User: What is the target?

Model: It is a TlpA family protein disulfide reductase from Comamonadaceae, possibly just one domain of the protein. The binder is a nanobody, and its site spans two helical stretches and nearby loops.

User: Here are the starting sequences.

Target: MEQVELVNGQPVDLNQYAGKPLVIYFGADWCAPCVANGRPAVIDAFNKYQARGLQVLFVDLDDPFKFRGKKINESRELGLPIAMRAAPAAGREKMRQFDFGTFGRIQVVPTAIVLNREGKVVAKIEQGTRLRDELDGAVAPLMR

Nanobody: EVQLVESGGGLVQAGGSLRLSCVASGITVSKYALAWYRQPPGNERDWVATINPKYINYADSVKGRFTVSRDNAKNTLYLQMNSLEPEDTATYYCWDYFDFIWGQGTLVTVSS

The predicted pose of the binder on its target:
Amino acid sequence: MEQVELVNGQPVDLNQYAGKPLVIYFGADWCAPCVANGRPAVIDAFNKYQARGLQVLFVDLDDPFKFRGKKINESRELGLPIAMRAAPAAGREKMRQFDFGTFGRIQVVPTAIVLNREGKVVAKIEQGTRLRDELDGAVAPLMR
Amino acid sequence: EVQLVESGGGLVQAGGSLRLSCVASGITVSKYALAWYRQPPGNERDWVATINPKYINYADSVKGRFTVSRDNAKNTLYLQMNSLEPEDTATYYCWDYFDFIWGQGTLVTVSS
């Protein structure tokens, strides 16, 4: 996993999601499609499918020195994990790229990665406007 | 320091009702997410319900029978449990994800 940590200070540990479907969402407050469409769609999917075991992890690409306090409050209000870089990115931030190993490179936001109960990636959704419909299409089959 | 204290557990006959309380300190119940979990004897903790400022969600096994509510003046979260079944027998916990804090739990026993 890229050097990210949860805003509550704990490390990101994907083993906590073993046996459960997971959406990993990459976004930022500077990203208008993320704010308008992507983040609300993921929150709505969580609320729709939480009873069937859906988990979500938000990865926020904002500058942690400027935005960590805001993201702490958001994580507390939602009761959901939000991860940020441990330190501001230099160089690589200009390219808006992340390398999360098994998830590949994240080159655009918003991006949603959908994993099945075995931890296998079954969808990578890179569209802000259509993210809600595509996310539901990817998640609904995993709820059976 | 965040603390969660559950109460209201006890012995009840099937079909009966109980209301559990979770008194919180160091966290504002009206503003932040909290959850109820339960641990049946000899089993893992199971999610029961979550409440946040926008939503309340329930596990399928308790929908229609359990209701979560808040009393903001007392900074207290409630779990109203109706139509109780023997399968509801468990220790019930209040959970704060962000601070990773569990309450001590309150035992509910539903007799047939």

How do they meet?

Model: All structures and binding effects here are computed estimates, untested by experiment. Numbering is sequential along each chain, without an antibody scheme.

In the binder's CDR1, Tyr32 and Ala33 meet the target's Arg76. In CDR2, Thr50, Tyr55 and Asn57 form hydrogen bonds along the target helix carrying Asp44, Asn47 and Gln50, while framework Trp47 rests against the target's Gln50 and Ala51. CDR3 reaches the target's Val7, Asn8 and residues from Ile72 to Pro81.

User: Do Thr50 to Met, Tyr97 to Leu and Phe98 to Ile give better affinity than the starting design has?

Model: No, predicted affinity is far poorer, and the variant has no reliable docking position. Thr50 loses the hydroxyl suited to bonding with the target's Gln50. CDR3 also loses two rings: Tyr97 lay against the target's Gly79, Leu80 and Pro81, and Phe98 against Val7, Asn8, Ile72, Ser75 and Arg76. Any of these losses could matter. The starting design remains the working design.

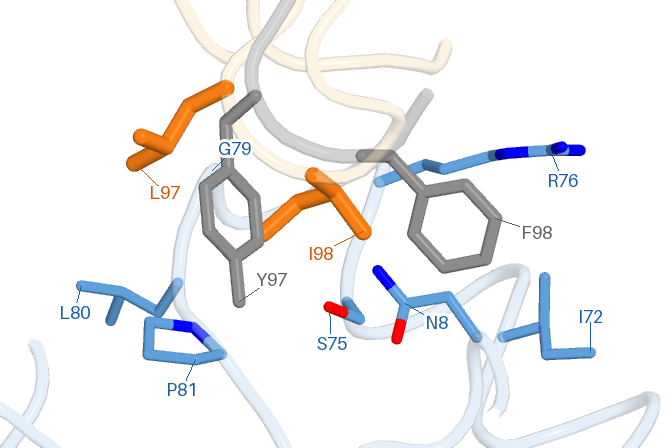
Phe98 to Ile and Tyr97 to Leu near target Asn8, Arg76 and Gly79, with old side chains gray, new ones orange and target residues blue. Throughout, dashed lines are the polar contacts of just the one model drawn; a bond that most other predictions lack is treated as absent in the text.

User: Are Ala33 to Ser and Phe98 to Arg gain-of-affinity edits?

Model: No, together they sharply reduce predicted affinity and are dropped. Ala33 had a backbone-to-backbone hydrogen bond with the target's Arg76, and Phe98 lay against that same residue. Arg98 would bring two positive charges close together, a plausible problem, though the new placement is too uncertain to show it.

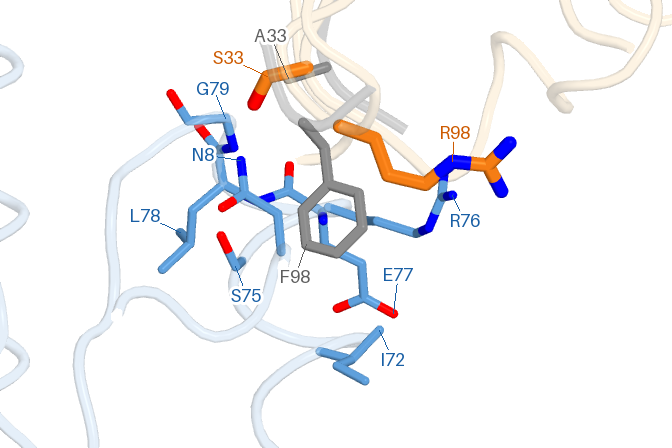
Phe98 to Arg and Ala33 to Ser, laid onto the earlier pose near target Ile72 and Arg76.

User: What happens to binding with Lys31 to Thr, Tyr32 to Thr and Tyr58 to Ile?

Model: It is predicted to improve, so this becomes the working design. Position 31 still only brushes the target. Thr32 keeps tyrosine's contact with the target's Arg76 but lets go of Glu77, and Ile58 loses a faint touch on Ala51. Elsewhere, binder Phe100 gains the target's Leu6, while binder Tyr97 leaves Leu80 and Pro81. These shifts don't clearly explain the gain.

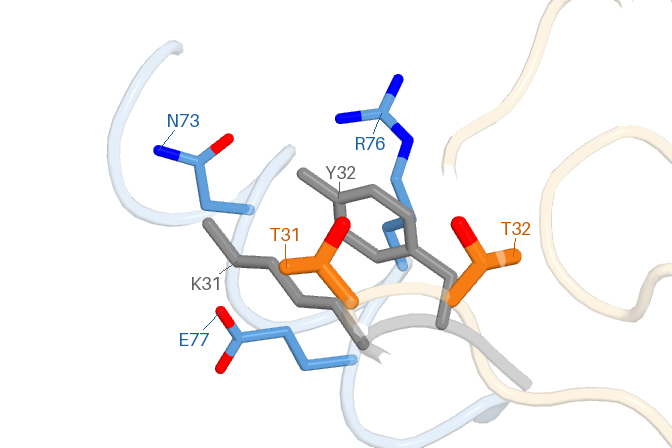
Tyr32 to Thr and Lys31 to Thr beside target Asn73, Arg76 and Glu77.

User: Do Asn57 to Ile and Phe98 to Trp give better affinity than the working design has?

Model: No, modeled affinity is much poorer, with no dependable binding arrangement, and neither is kept. Isoleucine's side chain cannot replace Asn57's hydrogen bond to the backbone of the target's Asn47. Tryptophan may be too bulky for Phe98's place, which includes a backbone hydrogen bond to the target's Asn8.

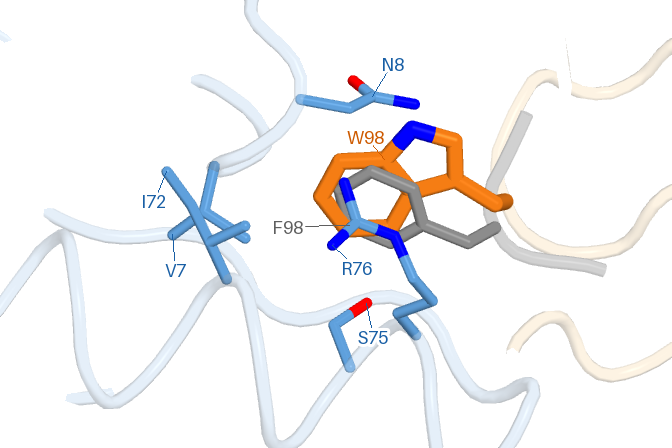
Phe98 to Trp among target Val7, Asn8, Ile72, Ser75 and Arg76.

User: Is Thr31 to Lys with Pro53 to Lys a gain-of-affinity pair?

Model: Yes, predicted affinity improves, and both carry forward. The restored Lys31 stays peripheral. Pro53 simply rested against the target's Glu77, whereas Lys53 adds a salt bridge and a backbone-to-backbone hydrogen bond with it. Lysine supplies both a positive charge and the backbone NH that proline lacks, making it the likelier contributor. The binder's Ala33 and Asn52 also gain contact with the target's Leu78, Asn52 bonding to its backbone.

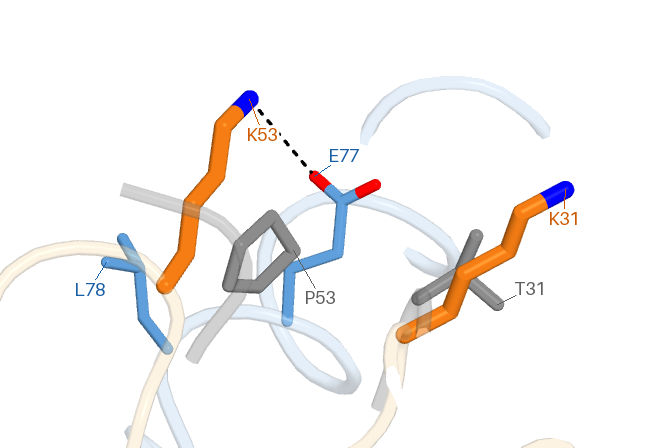
Pro53 to Lys and Thr31 to Lys near target Glu77 and Leu78.

User: What happens if we go with Tyr55 to Phe and Phe100 to Met?

Model: Computed binding improves, and both join the working design. Phe55 gives up tyrosine's hydrogen bond to the target's Asp44, but lies against Phe46 as well as Asn47, so aromatic contact may be a fair exchange. Met100 keeps the target's Gln10 and loses Leu6. The binder's Asp99 also regains a salt bridge to the target's Arg76, seen in the starting design. Neither edit can take sole credit.

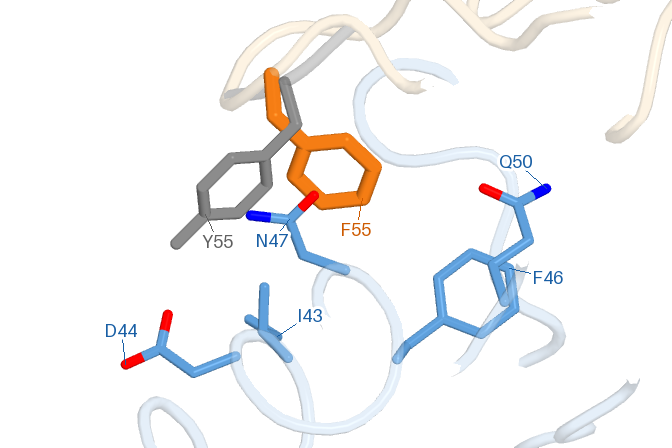
Tyr55 to Phe beside target Asp44, Phe46 and Asn47.

User: Do Lys54 to Phe and Phe55 to Gly give better affinity?

Model: No, predicted affinity is poorer, so the working design stands. Phe54 keeps lysine's contact with the target's Leu78 and adds Ile43, but Gly55 has no side chain to cover Phe46 and Asn47. The binder's Asn57 also loses its bond to the target's Asn47 backbone, and Met100 leaves the target's Gln10. A ring at 54 apparently doesn't compensate for removing the one at 55.

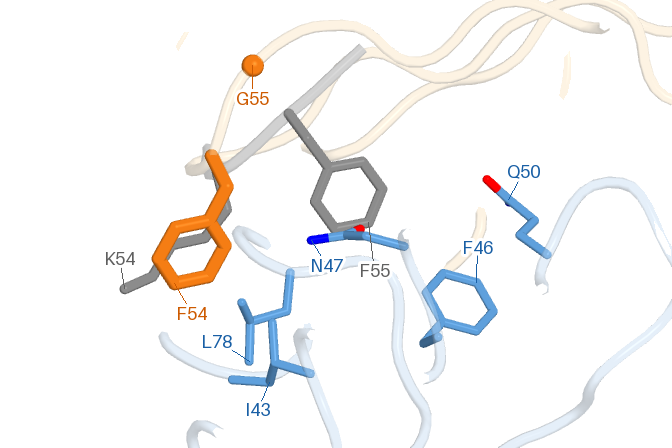
Lys54 to Phe and Phe55 to Gly near target Ile43, Phe46, Asn47 and Leu78.

User: Are Asn57 to Phe and Tyr97 to Gly gain-of-affinity edits?

Model: No, they greatly reduce modeled affinity and are discarded. Phe57 sits against the target's Asn47 and Gln50 without asparagine's hydrogen bonds to Asn47. Tyr97 had bonded to the target's Gln50 and covered Gly79, whereas Gly97 only grazes Asn8. The binder's Thr50 loses its Gln50 bond too, and its Ala33 and Lys54 leave the target's Leu78, suggesting a widespread loosening.

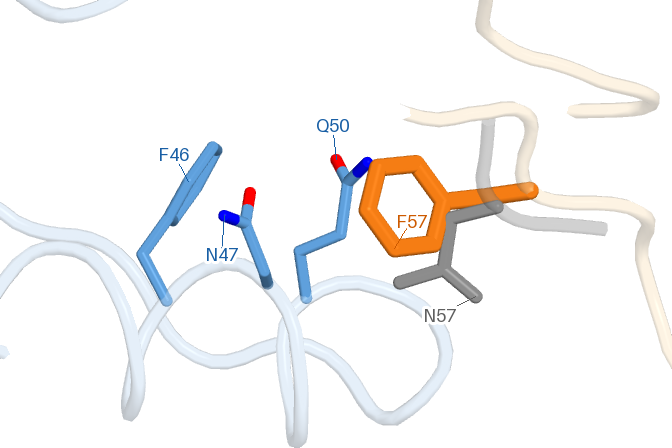
Asn57 to Phe beside target Phe46, Asn47 and Gln50.

User: What happens to binding with Lys31 to Tyr and Ala33 to Leu?

Model: It is predicted to get much weaker, so neither stays. No convincing complex emerges. Lys31 only skimmed the target's Arg76 and Glu77, but Ala33 was bonded to the Arg76 backbone and touching Leu78. Such a close approach may leave no room for leucine.

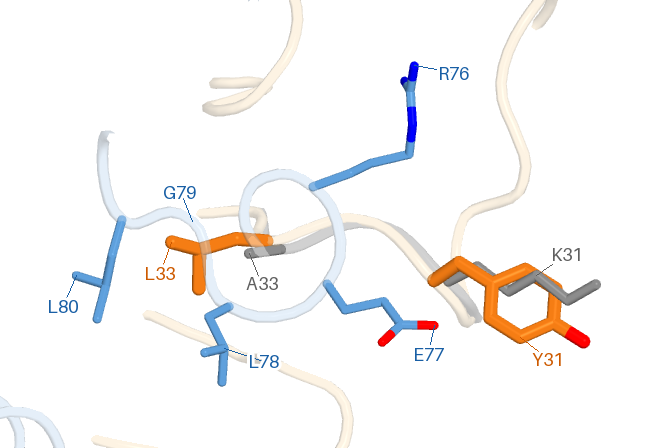
Ala33 to Leu and Lys31 to Tyr, laid onto the earlier pose near target Arg76, Glu77 and Leu78.

User: Do Ala33 to Gln, Asn52 to Arg and Phe98 to Lys give better affinity than the working design has?

Model: No, expected affinity is far poorer, the docking is uncertain, and all three are dropped. Ala33 and Asn52 both nestled against the target's Leu78, where longer side chains could crowd and disturb Asn52's hydrogen bond. Lys98 would replace a broad ring with a positive charge beside the target's Arg76. Their separate effects are unknown.

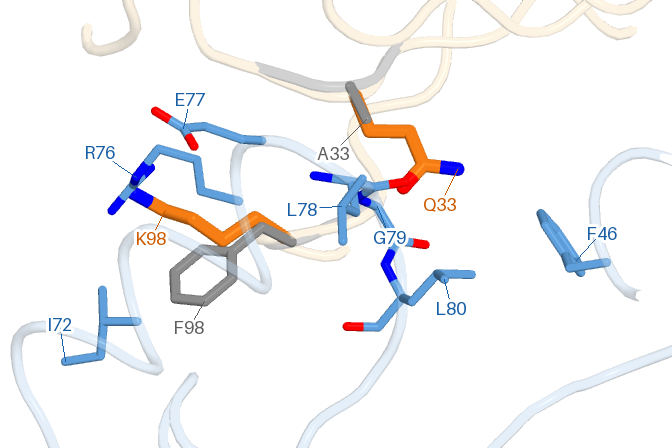
Phe98 to Lys and Ala33 to Gln, laid onto the earlier pose near target Ile72, Arg76 and Leu78.

User: Is Ile58 to Tyr with Tyr97 to Ile a gain-of-affinity pair?

Model: Yes, predicted affinity improves, giving a new working design. The restored Tyr58 lightly touches the target's Ala51, where isoleucine made no lasting contact. Ile97 stays against the target's Gly79 but loses tyrosine's hydrogen bond to Gln50. That bond appears dispensable, though the contacts don't account for the gain.

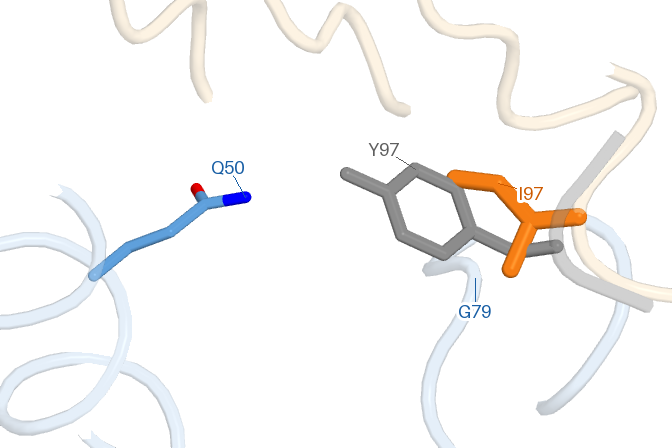
Tyr97 to Ile near target Gln50 and Gly79.

User: What happens if we go with Ala33 to Asp and Phe55 to Asn?

Model: Modeled binding gets far weaker, with no trustworthy placement, and both are set aside. Asp33 would put a charge where a methyl group met the target's Leu78. Asn55 lacks the ring that lay against the target's Phe46 and Asn47. Both plausibly spoil nonpolar contact.

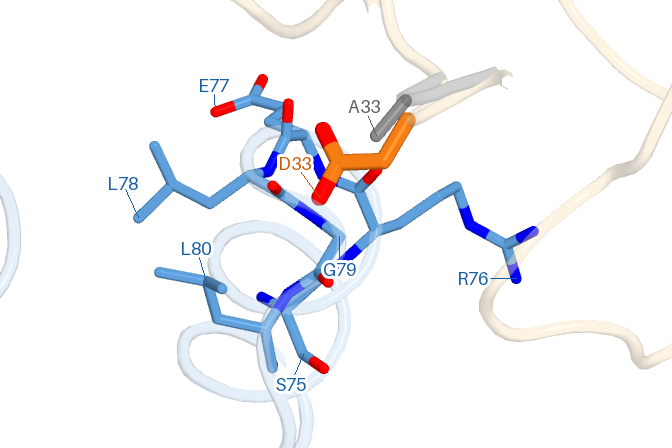
Ala33 to Asp, laid onto the earlier pose near target Arg76, Leu78 and Gly79.

User: Do Lys53 to Gly and Asn57 to Ser give better affinity?

Model: No, predicted affinity is much poorer, and the working design is unchanged. The variant's position on the target is unresolved. Glycine cannot make Lys53's salt bridge to the target's Glu77 and may loosen CDR2. Serine is polar, but perhaps too short to reproduce Asn57's hydrogen bonds with the target's Asn47 and Gln50.

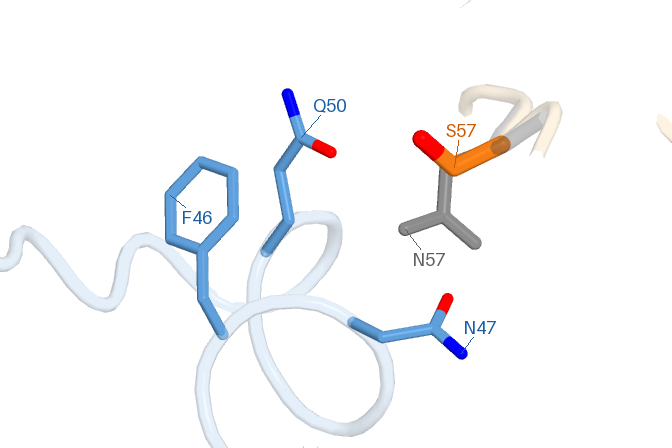
Asn57 to Ser, laid onto the earlier pose near target Phe46, Asn47 and Gln50.

User: Are Lys54 to Leu and Ile97 to Val gain-of-affinity edits?

Model: No, computed affinity is about the same, so they aren't adopted. Leu54 touches the target's Leu78 as lysine did, and Val97 touches Gly79 as isoleucine did. Unless opposing effects cancel, position 54 needs no charge and position 97 accepts a slightly smaller branched side chain.

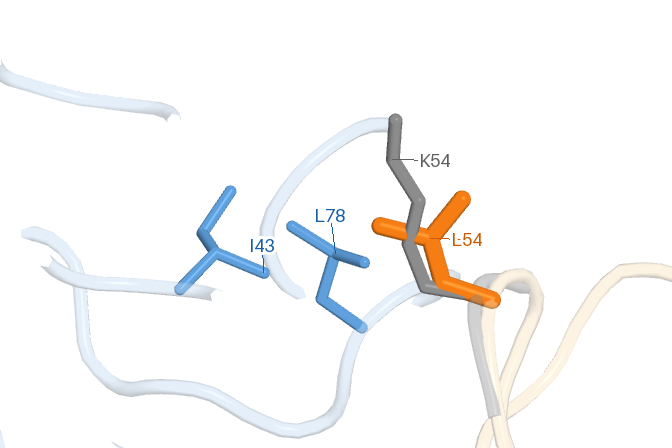
Lys54 to Leu near target Ile43 and Leu78.

User: What happens to binding with Phe55 to Tyr, Phe98 to Leu and Asp99 to Glu?

Model: It is predicted to weaken greatly, with no well-defined complex, and none is retained. Tyr55, replacing the ring beside the target's Phe46, was tolerated in earlier designs, so suspicion falls more on CDR3. Leucine may fill Phe98's place between the target's Val7 and Arg76 poorly, and the longer glutamate may misalign Asp99's salt bridge to Arg76.

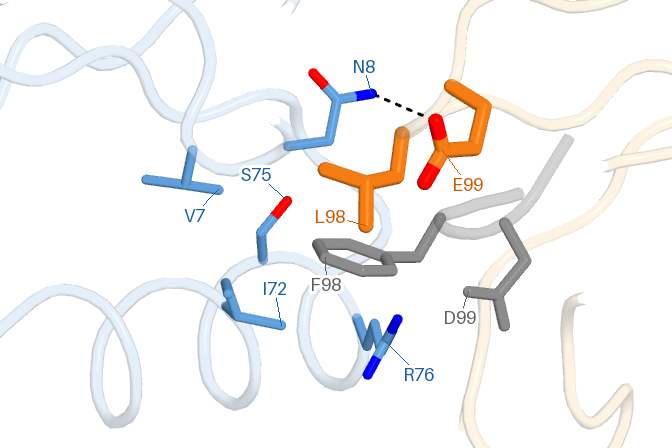
Phe98 to Leu and Asp99 to Glu near target Val7, Asn8, Ile72 and Arg76.

User: Do Phe98 to Trp and Met100 to His give better affinity than the working design has?

Model: No, modeled affinity is far poorer, and both are dropped. Trp98 touches the same target residues as phenylalanine, but the backbone hydrogen bond to Asn8 disappears. His100 leaves the target's Gln10, which methionine contacted, and only brushes Asn8. The larger ring may displace CDR3, though histidine could also be responsible.

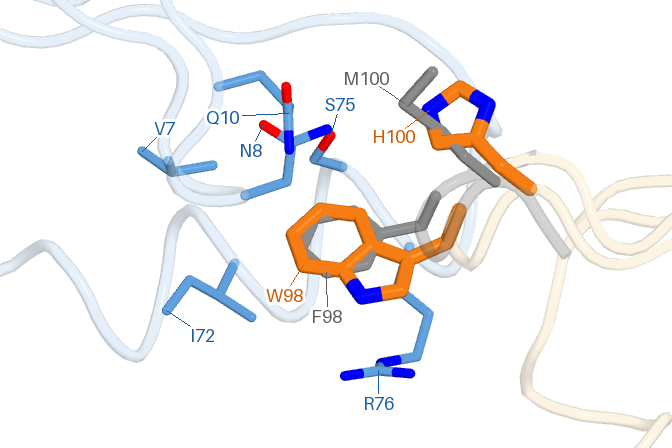
Phe98 to Trp and Met100 to His near target Asn8, Gln10, Ile72 and Arg76.

User: Is Ala33 to Arg with Phe55 to Tyr a gain-of-affinity pair?

Model: No, predicted affinity falls steeply, no credible fit emerges, and neither carries forward. Tyr55 returns a previously tolerated hydroxyl near the target's Phe46 and Asn47. Arg33 is the likelier problem, putting a long, positive side chain where alanine sat close to the target's Arg76 and Leu78.

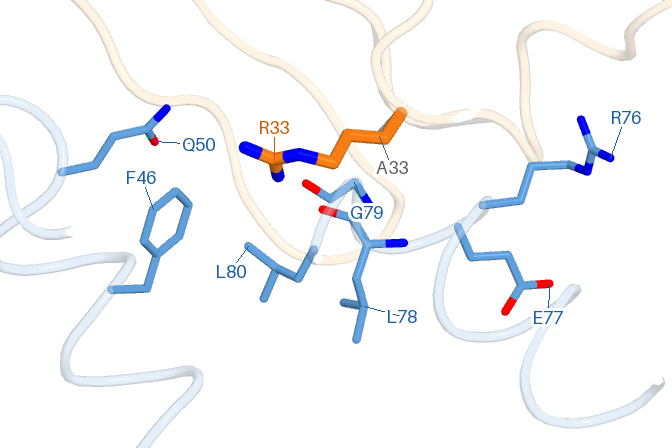
Ala33 to Arg, laid onto the earlier pose near target Arg76, Glu77 and Leu78.

User: Which design is best overall?

Model: It is the working design carrying Tyr32 to Thr, Pro53 to Lys, Tyr55 to Phe, Tyr97 to Ile and Phe100 to Met. It is predicted to bind far better than the start, and its interface is modeled with confidence.

Final sequence: EVQLVESGGGLVQAGGSLRLSCVASGITVSKTALAWYRQPPGNERDWVATINKKFINYADSVKGRFTVSRDNAKNTLYLQMNSLEPEDTATYYCWDIFDMIWGQGTLVTVSS

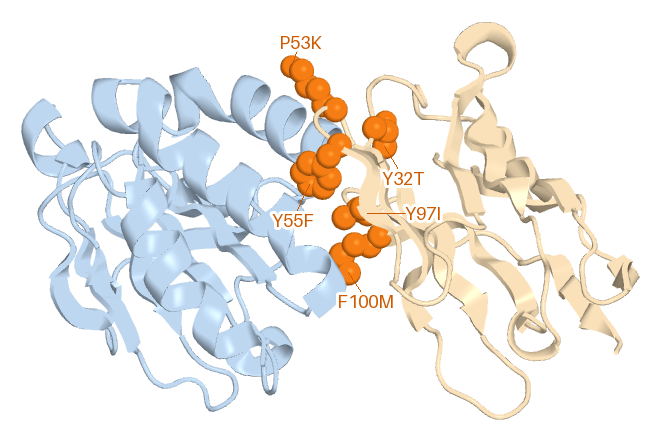
The whole final complex, with the target pale blue, the binder pale orange and side chains that differ from the start as orange spheres.

User: What does this target want from a binder?

Model: Along the target's Arg76 to Leu78, the predictions favor a small Ala33, Asn52 bonding to the Leu78 backbone, and complementary charges: Lys53 for Glu77 and Asp99 for Arg76. They favor Phe98 between the target's Val7, Asn8, Ile72, Ser75 and Arg76.

On the other helix, they favor a binder ring at 55 against the target's Phe46, with Asn57 and Thr50 hydrogen bonding to Asn47 and Gln50. Framework Trp47 and Asp60, the latter paired with the target's Arg52, add contacts but were never varied. There appears to be latitude in the binder for lysine or leucine at 54, and isoleucine or valine at 97.

The predictions argue against enlarging the binder's Ala33, replacing Phe98 or Asn57, or removing the ring at 55. Every variant doing so fares worse, although each carries other edits too, so these are patterns rather than isolated effects.